# A nanobody against a bacterial ArsR-type protein, swap by swap

The starting design was a 116-residue nanobody (VHH) lying across the helices and nearby loops of a bacterial HTH arsR-type domain-containing protein.

Target: MRPLIHPAIDDVRPEAILHALSDPARAAIFARIMRAGCVEACSALAAVGDRVIPKSSLSNHFKILREAGLIRSERAGVEVRNHSRWDEIEARFPGLLPGIINAYAATPAGNADGIAALDDD

Starting nanobody: QVQLQESGGGLVQPGGSLRLSCAASGDTLSLFIEGWYRQSPGKQRELVATIFGGYAFNHVYSVKGRFTISRENAKNAWYLQMNSLKPEDTGVYYCHAIDIDEEQSWGQGTQVTVSS

Numbering is sequential along each chain, with no antibody scheme. The binder's Phe32 and Ile33 in CDR1 and Phe52, Tyr55 and Phe57 in CDR2 covered a largely hydrophobic surface. CDR3 added Ile98, Ile100 and a salt bridge from Asp101 to target Arg51. All structures and outcomes here were computed, not measured in a lab.

## 1. F32L

With F32L, predicted association fell sharply from that of the starting design, the first incumbent. Phe32 had rested against target Pro24, Ala28 and Tyr104, and the mutant could not be placed reliably. Leucine is hydrophobic too, but probably could not cover that surface as a flat ring did.

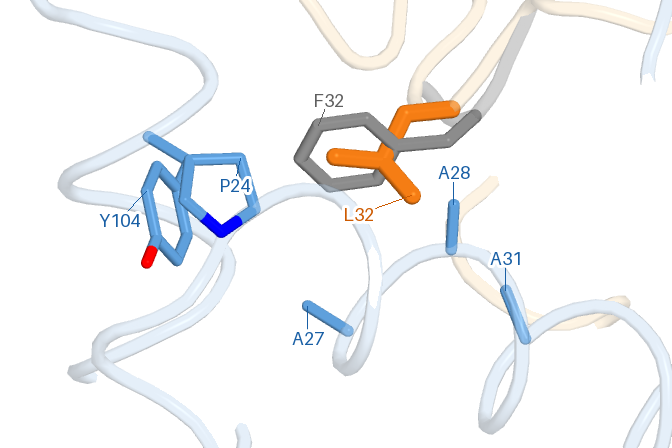
F32L overlaid near target Pro24, Ala28 and Tyr104, with the old side chain gray, the new one orange and target residues blue. Here and below, any dashes link polar atoms that lie close in one sampled model; the text goes by what most predictions agree on, which may be fewer bonds.

## 2. I100K

Modelling suggested that I100K severely hindered recognition. Ile100 had sat on target Ala28, and no dependable binding arrangement emerged with lysine. Putting a charge against that nonpolar spot may have been costly, particularly with target Arg51 nearby.

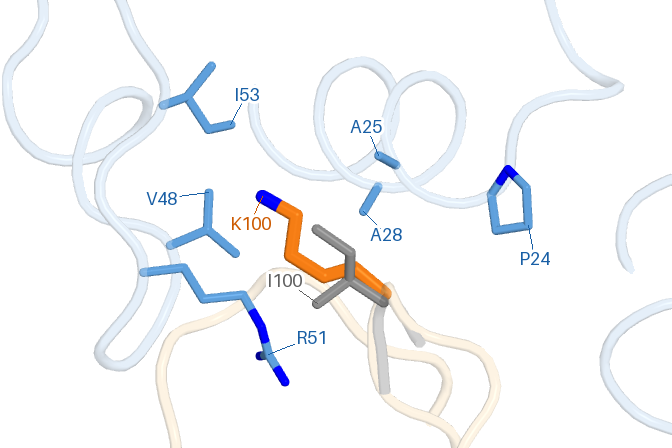
I100K overlaid near target Ala28 and Arg51.

## 3. F32V and Y55H

With F32V and Y55H made together, the incumbent was expected to remain by far the better binder. The swaps removed Phe32's ring and replaced Tyr55, which had touched target Met34 and Trp86 and hydrogen-bonded to Asp87. The mutant's position was uncertain, and either smaller side chain could have been responsible.

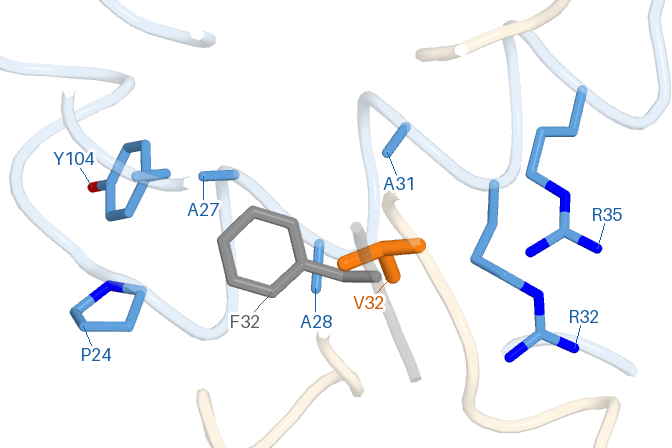
F32V beside target Pro24, Ala28 and Tyr104.

## 4. F57L

The predicted effect of F57L was neither stronger nor weaker binding, so the incumbent stayed. Phe57 had contacted target Trp86 and Pro98, whereas leucine contacted Pro98 and Ile101. One hydrophobic contact apparently stood in for another. Elsewhere, binder Asp27 lost its salt bridge to target Arg51 and met Asp50.

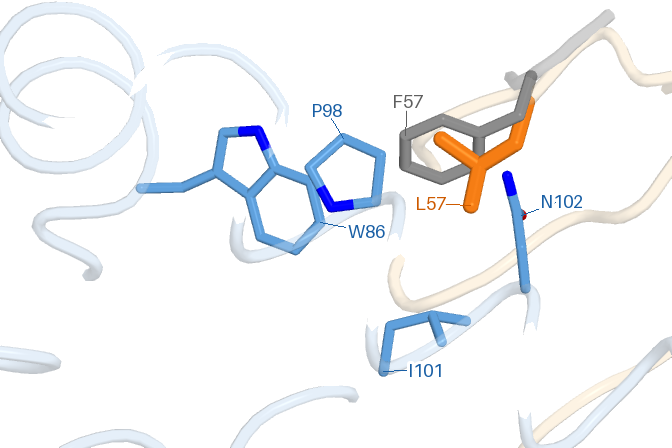
F57L among target Trp86, Pro98 and Ile101.

## 5. I33L

Grafting I33L onto the incumbent left its modelled grip about the same, and the swap was not kept. Leucine retained target Tyr104 and Ala105 but gave up Ile101. Binder Ile100 gained target Pro24, while other contacts lapsed, including binder His59's hydrogen bond to target Asn102. The site seemed to tolerate different branching at the same size.

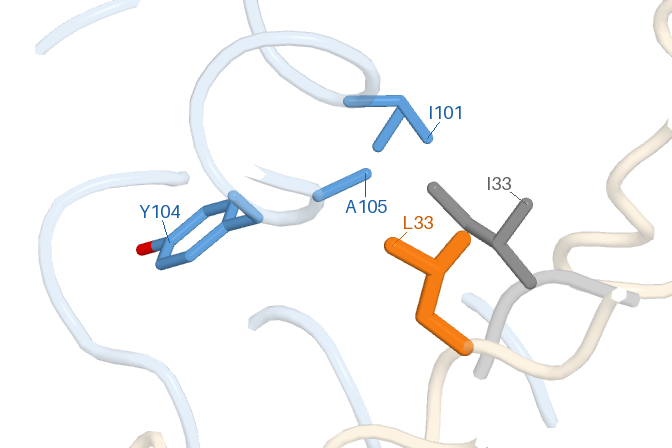
I33L beside target Ile101, Tyr104 and Ala105.

## 6. L29S and G53Y

The L29S and G53Y mutant was predicted to be a far worse binder than the incumbent, and it had no credible placement. Leu29 in CDR1 had made a backbone hydrogen bond to target Arg32, while Gly53 in CDR2 had only grazed target Ala31, Met34 and Arg35. Tyrosine may have crowded that helix, though the serine could also have contributed.

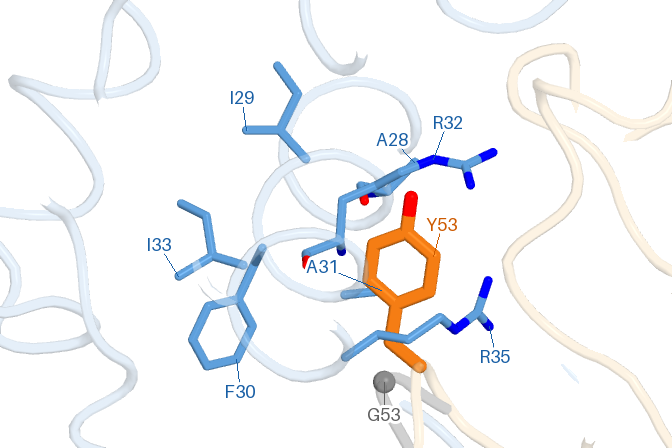
G53Y overlaid near target Ala31, Arg32 and Arg35.

## 7. Y55G

With Y55G, computed association deteriorated greatly, and the binder's orientation became unclear. Glycine left no side chain to lie against target Met34 and Trp86 or reach Asp87. It may also have made CDR2 floppier.

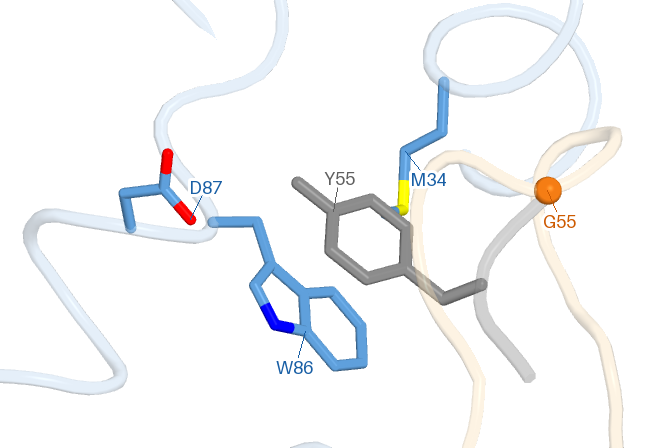
Y55G beside target Met34, Trp86 and Asp87.

## 8. G53D and I100Y

The model suggested that G53D with I100Y badly impaired recognition, and it offered no trustworthy complex. Aspartate added charge and volume where glycine had skimmed the target, and tyrosine put a large ring where isoleucine had met target Ala28. Crowding at either site was plausible.

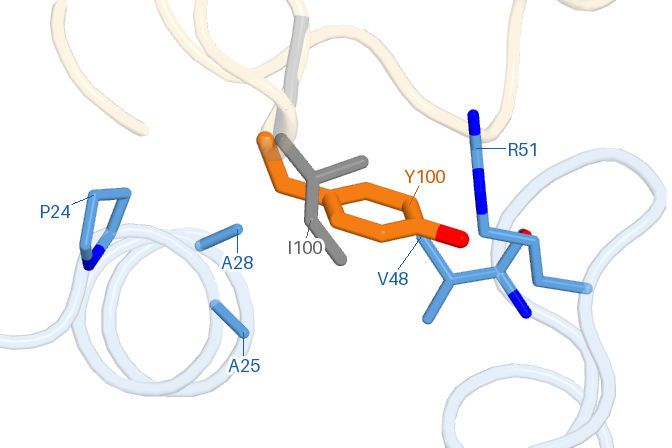
I100Y overlaid near target Pro24, Ala25 and Ala28.

## 9. Q104H

Once Q104H went in, the incumbent was outperformed in predicted binding, and this mutant replaced it. In CDR3, Gln104 had brushed target Thr107 and Ala109; histidine just as lightly brushed Tyr104, Ala105, Ala106 and Pro108. The benefit may have been indirect, since the binder's framework Tyr37 gained hydrogen bonding to target Thr107, including its backbone. Meanwhile, binder Asp27 lost its salt bridge to target Arg51, and binder Asn73 left target Arg35.

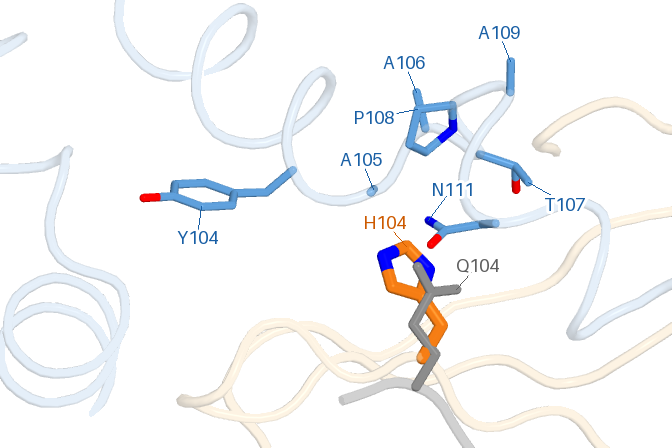
Q104H along the target stretch from Tyr104 to Ala109.

## 10. F32I

The expected effect of F32I on the new incumbent was much weaker binding. Phe32 had spanned target Pro24, Ala27, Ala28 and Tyr104, and with isoleucine no convincing complex formed. As with leucine, hydrophobicity alone seemed unable to replace the ring.

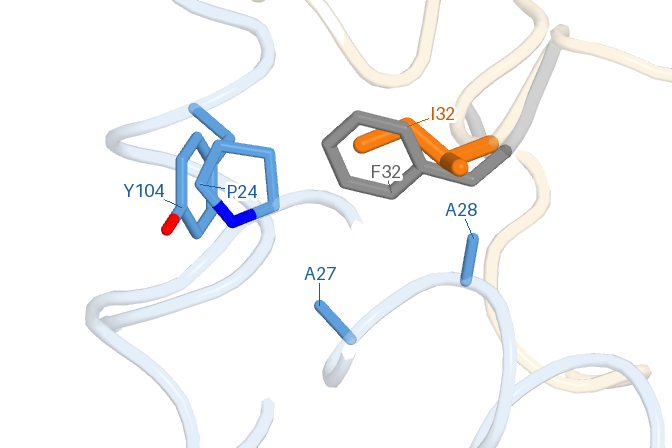
F32I overlaid near target Pro24, Ala27, Ala28 and Tyr104.

## 11. D101L

Putting D101L into the incumbent left its predicted grip essentially unchanged, so Asp101 stayed. The salt bridge to target Arg51 gave way to a leucine contact with Val52. Binder Ile100 also reached target Ile53, while binder Tyr37 lost its hydrogen bonding to target Thr107. Nonpolar gains may have offset polar losses.

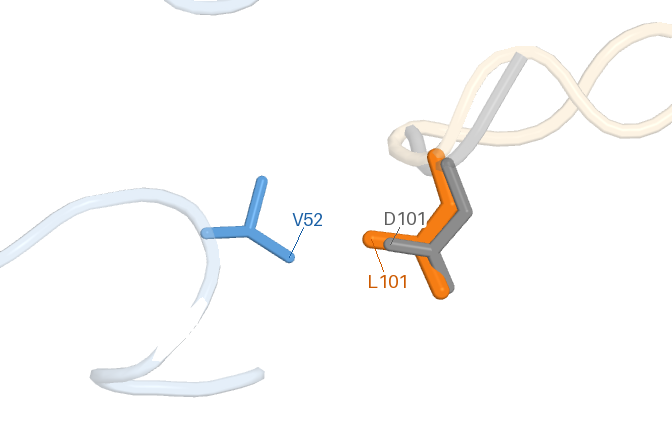
D101L near target Val52, with the old binder laid onto the new pose.

## 12. H104E

The H104E mutant was computed to be a worse binder than the incumbent. Histidine had made only glancing contact with target Tyr104, Ala105, Ala106 and Pro108, and the mutant's placement was unreliable. That stretch has no positive side chain to pair with glutamate, which might explain the decline.

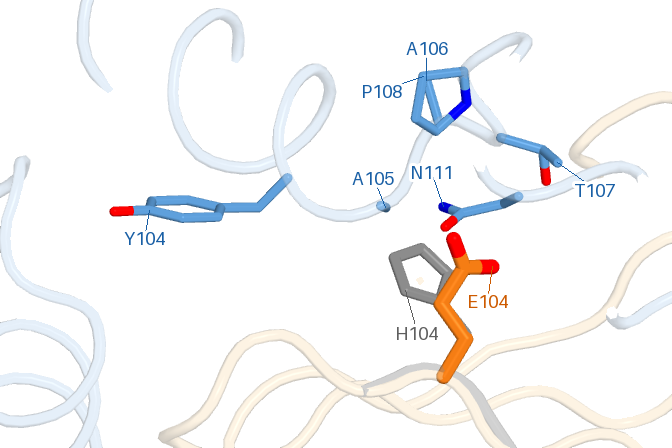
H104E overlaid near target Tyr104, Ala106 and Pro108.

## 13. I98L

With I98L, predicted association improved, and the swap joined Q104H in the incumbent. Ile98 had leaned on target Ala105, whereas leucine met Tyr104, and binder His104 settled against target Pro108. Moving the branch point outward perhaps let the side chain fit the aromatic ring better.

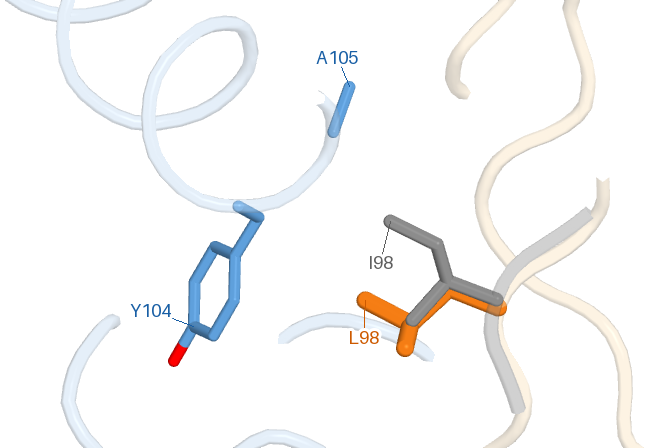
I98L beside target Tyr104 and Ala105.

## 14. G53T

Modelling indicated that G53T greatly hindered recognition. Threonine pressed against target Ala31, Met34 and Arg35, which glycine had scarcely reached, and binder Leu31 and Glu34 gained polar contacts with that arginine. However, binder Phe32 traded target Pro24 for Ala31, binder Ile33 lost target Tyr104, and binder Ile100 lost target Ala25. The added bulk probably displaced more valuable contacts than it created.

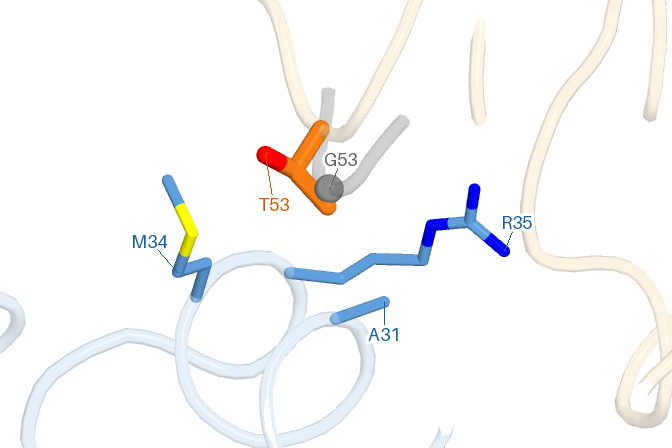
G53T beside target Ala31, Met34 and Arg35.

## 15. F52R and D99E

Against F52R with D99E, the incumbent was predicted to remain much the better binder. Phe52 had nestled among target Ala27, Phe30, Ala31, Met34, Trp86 and Ile101, while Asp99 in CDR3 had no consistent partner. The mutant found no clear position. A charge in that hydrophobic pocket was the likelier cause, though neither swap was tried alone.

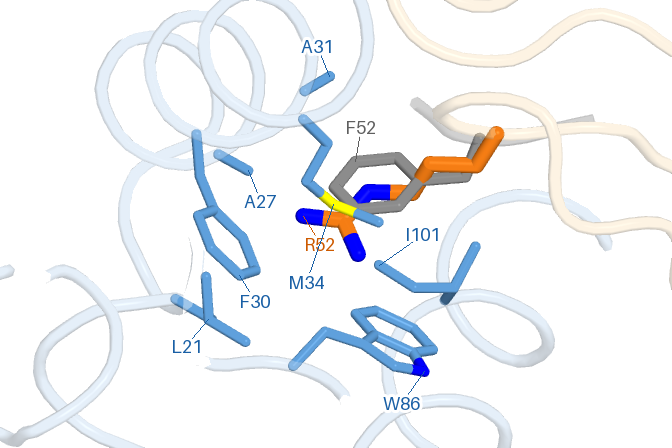
F52R overlaid near target Phe30, Met34, Trp86 and Ile101.

## 16. G54D and Y55K

The predicted effect of G54D with Y55K was far stronger binding, and both CDR2 swaps were kept. Gly54 had just skimmed target Arg35, whereas aspartate lay against Met34. Lys55 preserved tyrosine's contacts with target Met34 and Trp86 and added a salt bridge to Asp87. Lysine's long carbon chain and charged tip plausibly suited that mixed surface, but the gain could only be credited to the pair.

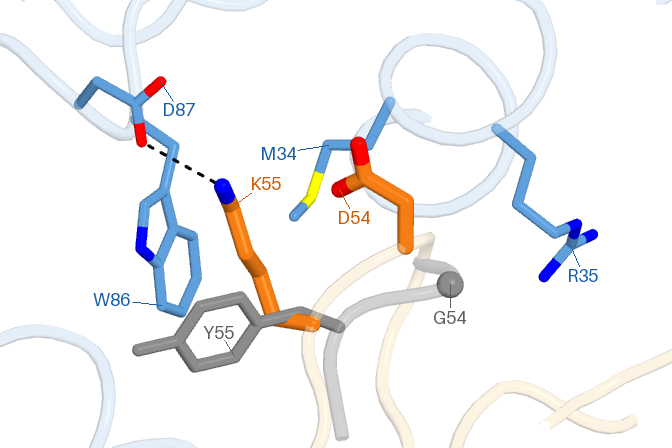
G54D and Y55K beside target Met34, Arg35, Trp86 and Asp87.

## The best design and what the target wants

The best design carried G54D, Y55K, I98L and Q104H. It had a confidently modelled interface and was predicted to bind far better than the start.

Final nanobody: QVQLQESGGGLVQPGGSLRLSCAASGDTLSLFIEGWYRQSPGKQRELVATIFGDKAFNHVYSVKGRFTISRENAKNAWYLQMNSLKPEDTGVYYCHALDIDEEHSWGQGTQVTVSS

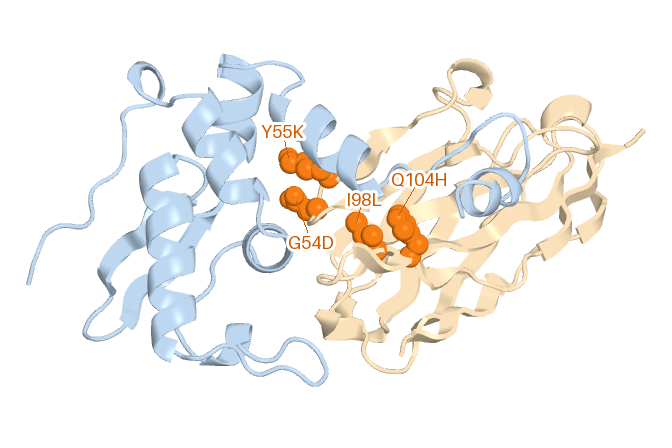
The final complex, with the target pale blue, the binder pale orange and side chains that differ from the start as orange spheres.

The predictions favor an aromatic core, with binder Phe32 over target Pro24, Ala28 and Tyr104, and binder Phe52 in the pocket around target Phe30, Met34 and Trp86. Around it, they favor glycine at binder position 53, leucine at 98, isoleucine at 100 and histidine at 104. Position 55 seems to need a side chain that lies along target Met34 and Trp86 and offers Asp87 a polar tip; lysine, paired with binder Asp54, did best. Binder positions 33, 57 and 101 each accepted leucine without predicted gain.

The predictions argue against aliphatic replacements at 32, added bulk at 53, glycine at 55, lysine at 100 and glutamate at 104. Arginine at 52 and tyrosine at 100 also look risky, although each appeared only alongside another swap.